Interviewer: What chemical problem does this site on the DUF4259 domain-containing protein from Eubacteriales pose?

Designer: It mixes many acidic side chains with leucines and aromatic rings, so a binder has to cover greasy surface while accommodating the negative charge around it. All the complexes we discuss are models, and every outcome is a prediction drawn from them.

Interviewer: The target sequence is: MGSWGVKALESDNGLDLIFLLRTEYLPNHKKLTLGGLIGFLKEEGFLGETVSEIDFLYDNTAIALAELYSEWQKTGKLNYDDEDSNVWSAITNFSASATARKDLLRRLRSIKNQVLDEDGEREIVELWKESNHWESWDKHLDSLIELLQQE

The starting minibinder, our first reference, is: DLERRLFNYYRRLRNGGDDRDKRRFKRFLFLYIREAIENGDVDAIERLARELGDEYYDRVRRFYELYRDEYPRRVRRRRRR

Co-folded model of the target and the binder:
């Protein structure tokens, strides 16, 4: 799993996402939209085109996007810069259209409801159930779903 | 395994692959370079440059240089948590 906390951003795949955005997206985007991030991440192969494309990386990315949006909603900042960069601190806005929120919400609900892939598995759910942290992770997922349901 | 998957999708792109093949190639390229740096495989970047041609050379080199600086910070971040 390569994780050190229940947040999707607290994982190797989460750090991959942070690095990808810092190097390939954020230098050219001071104002973020959730839809823009979803579109970029689909293009880079970090998200599936649709909710029906089930993959551990896609699930981790969807949860991580919700975490970034939640952090912005709570604090008005995203603090993932290193000492020699300021691309995250240069973000001045992070908005989400109803369409983008619905897209992300459908992806999170697919995970929460344990919708299975073609092999009868939902890898991210199975890995967290095997851990001693299932309940904390599940509650974290619920909190993100609740945030995205609010208008 | 990542190397084989990466070059399979590269060949598909050269042979009229679609946007899905392109996205999968990008995913495996990202993962391959990350893993090569983490494993100290200094020759992997030159192999990629020779095999992928000029169209991806700058992306591979740029990513290598950026991630080479990131990796020590990622290790420290894991230990602090």

The first round puts serine in place of Arg27, phenylalanine in place of Arg34 and phenylalanine in place of Tyr67. What happens?

Designer: It ranks worse, with no reliable pose. In the reference, binder Arg27 and Arg34 form salt bridges with target Asp55 and Asp16, while Tyr67 rests on target Phe19. Removing those positive charges may be the cost.

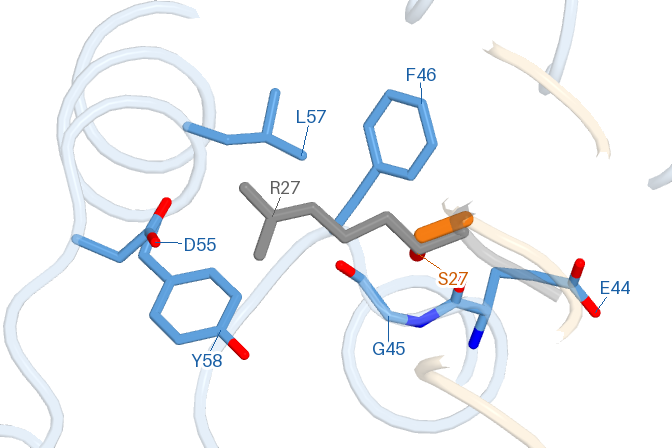
Serine in place of Arg27 on the earlier pose, near Asp55 and Leu57, with the old side chain gray, the new orange and target residues blue. Throughout, dashed lines are the polar contacts of just the one model drawn; only those that persist from model to model count as bonds in the text.

Interviewer: What about glutamate in place of Arg27, histidine in place of Phe63 and lysine in place of Arg81?

Designer: Weaker binding is predicted, and the placement is uncertain. Glutamate would face target Asp55 with like charge. The other mutations alter side chains lying on target Phe19 and Trp4, so the blame cannot be assigned.

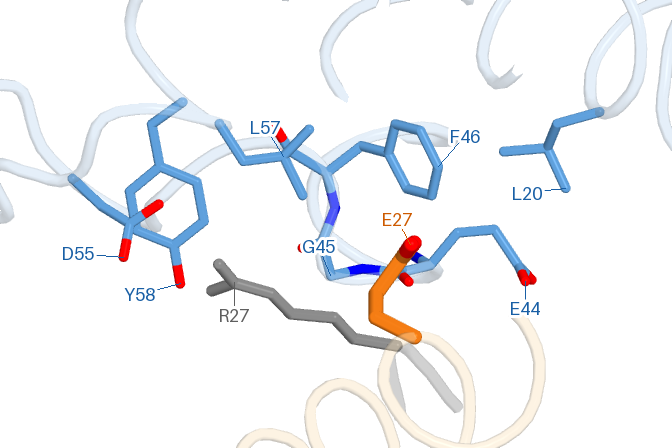
Glutamate in place of Arg27 on the earlier pose, near target Asp55 and Leu57.

Interviewer: And aspartate in place of both Tyr67 and Glu70, with glutamine in place of Arg81?

Designer: This is inferior by the score and has no dependable pose. Binder Tyr67 and Glu70 both cover target Phe19, and Glu70 pairs with target Arg22. Short, charged aspartates probably cover a ring poorly.

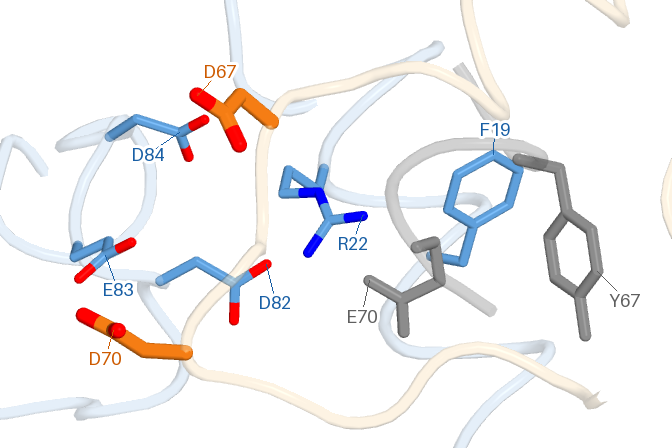
Aspartate in place of Tyr67 and Glu70 on the earlier pose, near target Phe19 and Arg22.

Interviewer: How does alanine in place of Lys26 fare?

Designer: It is expected to be a weaker binder, and its position is unresolved. The lysine, on the binder's second helix, bridges target Glu43 and Glu44. Alanine has neither the reach nor the charge for that.

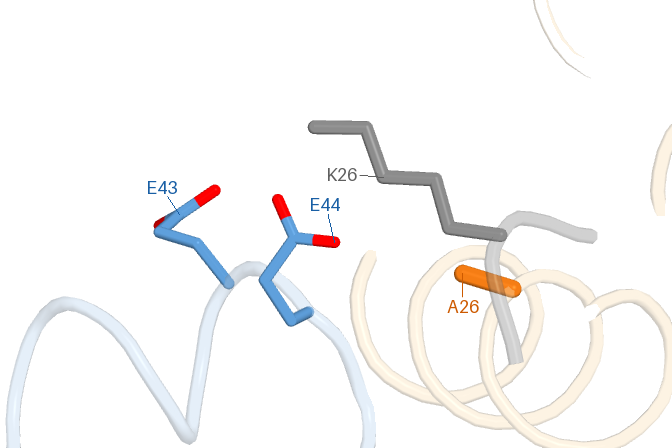
Alanine in place of Lys26, beside target Glu43 and Glu44.

Interviewer: Next come phenylalanine in place of Tyr67 and leucine in place of Arg77.

Designer: That ranks far better and becomes the reference. Both positions, on the fourth helix, keep their target partners, Phe19 and Leu15 respectively. Shedding a hydroxyl and a charge plausibly suits those nonpolar neighbours, though neither mutation is isolated. Binder Arg59 also gains a salt bridge to target Glu24, while Arg73 loses one to target Asp82.

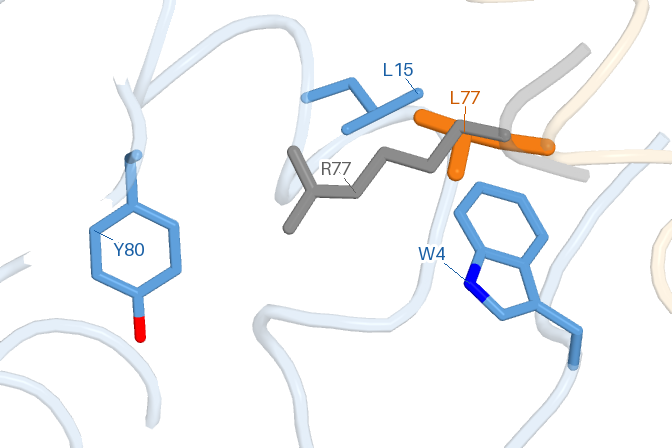
Leucine in place of Arg77, near target Trp4 and Leu15.

Interviewer: What does leucine in place of Phe30 do?

Designer: The modelled interface deteriorates. Leucine touches the same target residues, Asp16, Phe19, Leu20 and Phe46, so the contacts alone don't explain it. Perhaps the larger ring fills that space better.

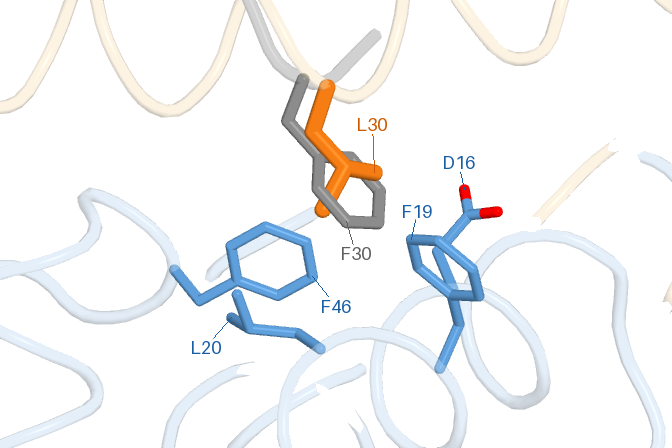
Leucine in place of Phe30, among target Asp16, Phe19, Leu20 and Phe46.

Interviewer: Now glutamine in place of Arg23, phenylalanine in place of Leu31 and tyrosine in place of Phe63?

Designer: Much tighter binding is predicted, and all three carry forward. Binder Gln23 trades salt bridges with target Glu43 and Glu49 for a hydrogen bond to Glu49, and lies against target Lys42 and Glu43. Where Leu31 only grazed target Asp16, Phe31 presses on Asp16, Phe46 and Leu57. Tyr63 stays on target Phe19 and Glu24. The added hydrophobic packing is a plausible cause, but the credit belongs to the set.

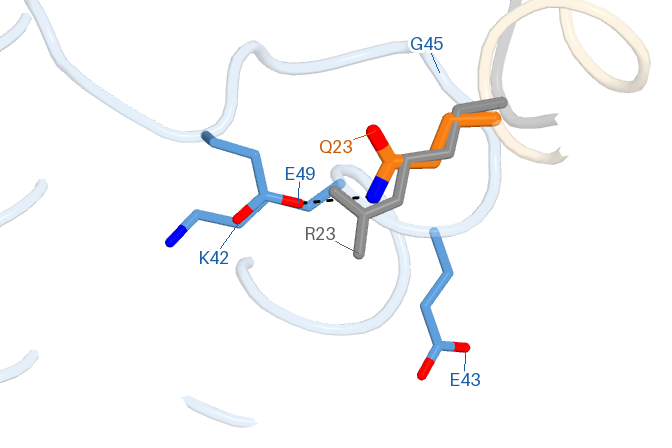
Glutamine in place of Arg23, near target Lys42, Glu43 and Glu49.

Interviewer: And glutamine in place of Arg81, alone?

Designer: The ranking is about the same, so the reference stays. This last residue of the binder keeps touching target Trp4 and adds Ser3. Its charge seems to matter little.

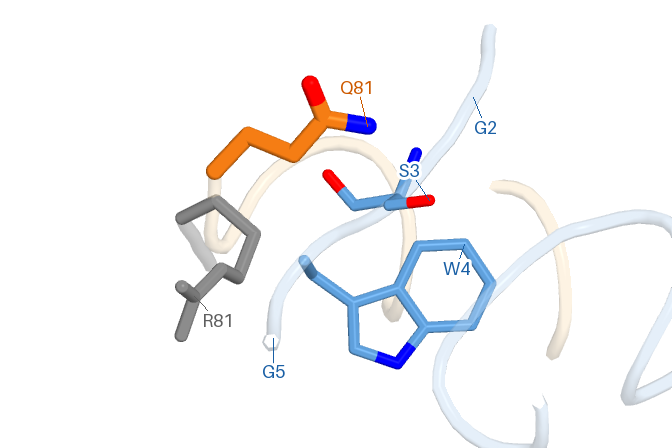
Glutamine in place of Arg81, beside target Ser3 and Trp4.

Interviewer: What about aspartate in place of Gln23?

Designer: It ranks far worse. The contact with target Lys42 and the hydrogen bond to target Glu49 disappear, leaving a negative charge near Glu49. Repulsion is the likely reason, since neither arginine nor glutamine brings that conflict.

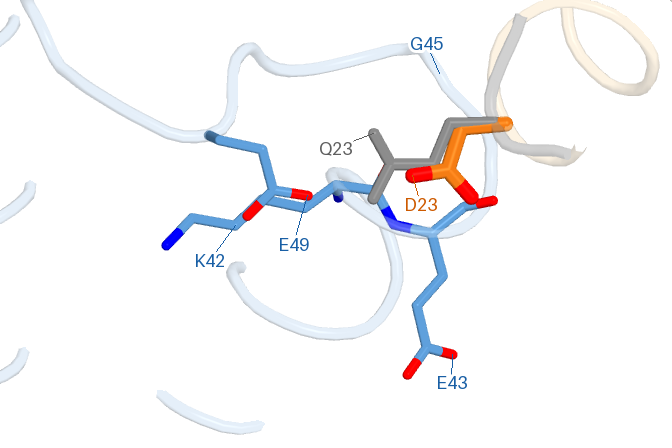
Aspartate in place of Gln23, near target Glu43 and Glu49.

Interviewer: Then glycine in place of Leu66?

Designer: The modelled interface improves, making this the reference. Leucine sits against target Phe19 and Thr23, whereas glycine hardly reaches Phe19, and binder Arg62 now settles on Thr23. Glycine usually destabilizes helices, so the result is surprising. Removing bulk may let neighbours fit better.

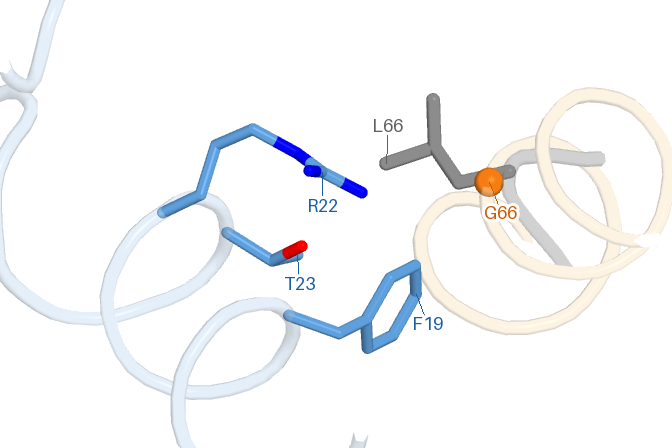
Glycine in place of Leu66, near target Phe19 and Thr23.

Interviewer: Suppose we combine leucine in place of Phe30, leucine in place of Arg80 and glutamine in place of Arg81.

Designer: Predicted binding is essentially unchanged, and the reference holds. Binder Leu30 loses target Phe19, and Phe31 loses target Asp16 and Phe46. However, binder Arg24 gains a salt bridge to target Asp55, and Gln81 reaches target Ser3 and Trp4, which may compensate. Position 80 has no lasting contact either way.

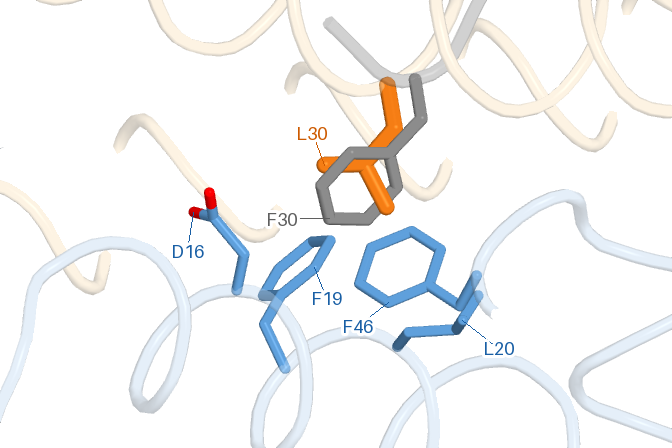
Leucine in place of Phe30, with target Asp16, Phe19, Leu20 and Phe46.

Interviewer: What if tyrosine goes in place of Arg27, Arg59 and Arg74?

Designer: A much weaker binder is expected, in a different pose. The arginines pair with target acids: Arg27 with Asp55, Arg59 with Glu24 and Glu44, and Arg74 with Asp16. Tyr27 instead lands around target Phe56 and Asn60, Tyr59 just brushes target Asp12, and Tyr74 finds no stable partner. Together, those salt bridges probably help orient the binder.

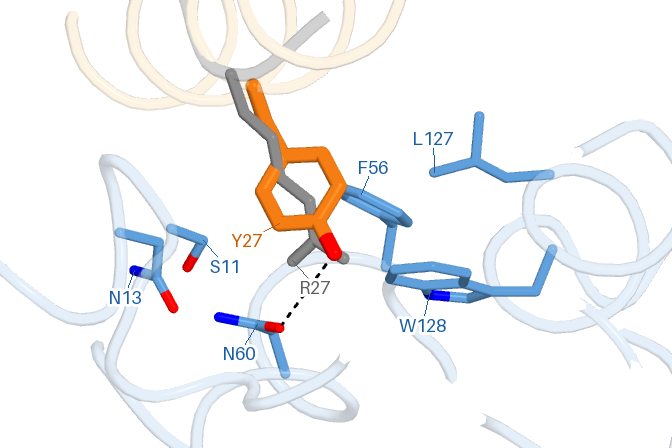
Tyrosine in place of Arg27, with the old binder laid onto the new pose, near target Ser11, Phe56, Asn60 and Leu127.

Interviewer: And glutamate in place of Arg27 by itself?

Designer: Binding is predicted to be far weaker, with no trustworthy pose. Arginine lies along target Gly45 and Leu57 and ends at Asp55. Reversing its charge presumably turns attraction into repulsion.

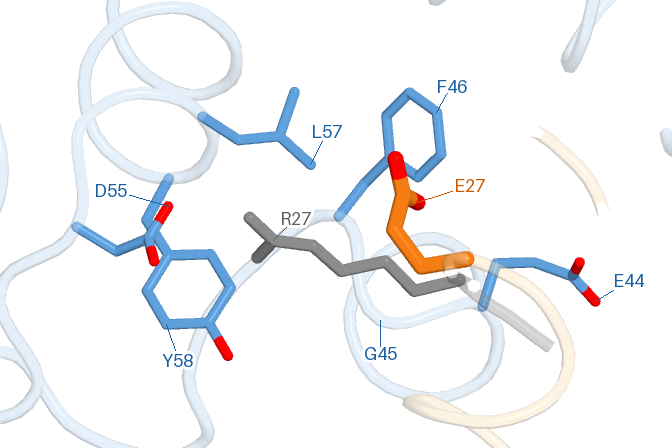
Glutamate in place of Arg27 on the earlier pose, near target Gly45, Asp55 and Leu57.

Interviewer: How about lysine in place of Ala49 and arginine in place of Asp69?

Designer: That is far inferior by the score, and the binder cannot be placed with confidence. Neither original residue consistently touches the target, so the contacts offer no explanation.

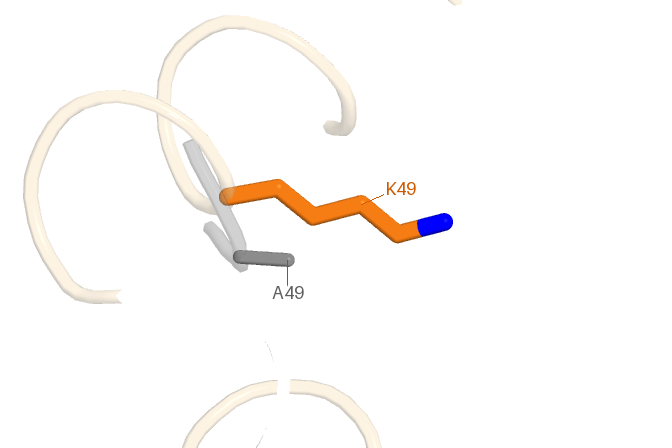
Lysine in place of Ala49 on the earlier pose, with no target residue close enough to draw.

Interviewer: And arginine in place of Asp69 together with glutamate in place of Arg5?

Designer: It ranks about level, and neither mutation is kept. Position 5 stays out of contact, while Arg69 gains a salt bridge to target Asp84 without evident benefit. Since Arg69 is tolerated here, Lys49 is the likelier problem in the previous round, perhaps by disturbing the binder's fold.

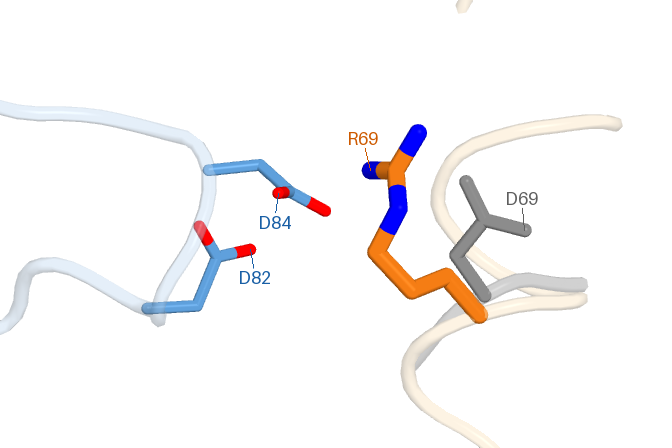
Arginine in place of Asp69, near target Asp82 and Asp84.

Interviewer: What follows from leucine in place of Phe67 and glutamine in place of Arg74?

Designer: The design ranks worse. Leu67 still meets target Phe19, but binder Tyr63 slips off Phe19 and Thr23. Gln74 keeps target Leu15 while losing arginine's salt bridge to Asp16 and its hydrogen bond to the Asp12 backbone. Either mutation could be responsible.

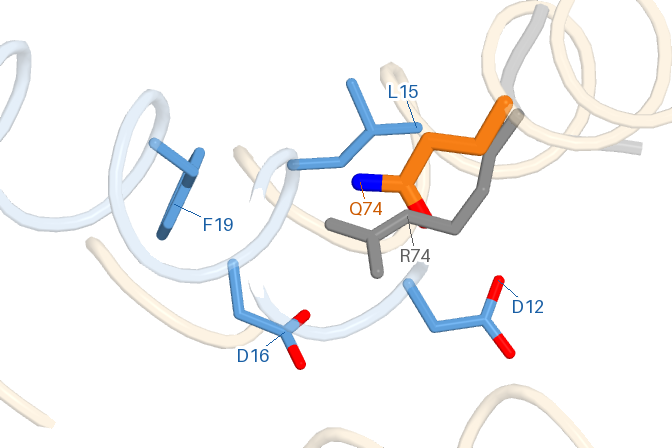
Glutamine in place of Arg74, near target Asp12, Leu15 and Asp16.

Interviewer: Which design is best overall?

Designer: The reference carrying Gln23, Phe31, Tyr63, Gly66, Phe67 and Leu77. It ranks far better than the start, with a confidently modelled interface.

Its sequence is: DLERRLFNYYRRLRNGGDDRDKQRFKRFLFFYIREAIENGDVDAIERLARELGDEYYDRVRRYYEGFRDEYPRRVRLRRRR

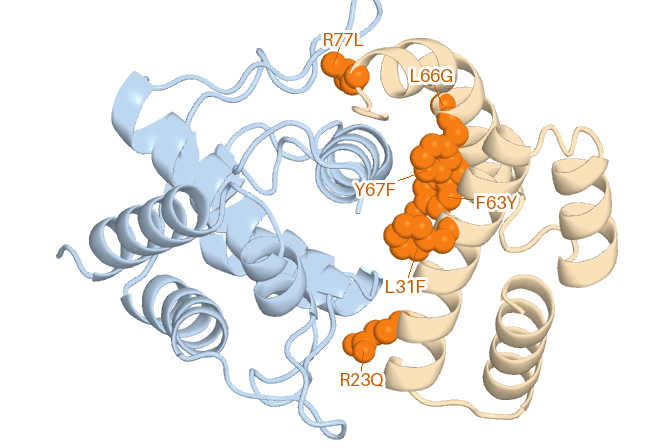
The final complex, target pale blue and binder pale orange, with side chains that differ from the start as orange spheres.

Interviewer: So what does this target want from a binder?

Designer: The predictions favor a hydrophobic centre edged with positive charge, presented by the second and fourth helices. Binder Phe30, Phe31, Tyr63 and Phe67 cover the patch around target Phe19, Leu20, Phe46 and Leu57, and binder Leu77 covers target Trp4 and Leu15, though several of these arrive only in combination. Glycine is preferred to leucine at binder position 66, and neutral glutamine serves at 23.

At the edge, the clearest support is for binder Lys26 facing target Glu44 and binder Arg27 facing target Asp55. Binder Arg34, Arg59, Arg62 and Arg74 supply further salt bridges. The predictions argue against acids at binder positions 23 and 27, against stripping those positive anchors and, more tentatively, against shrinking the central aromatic side chains.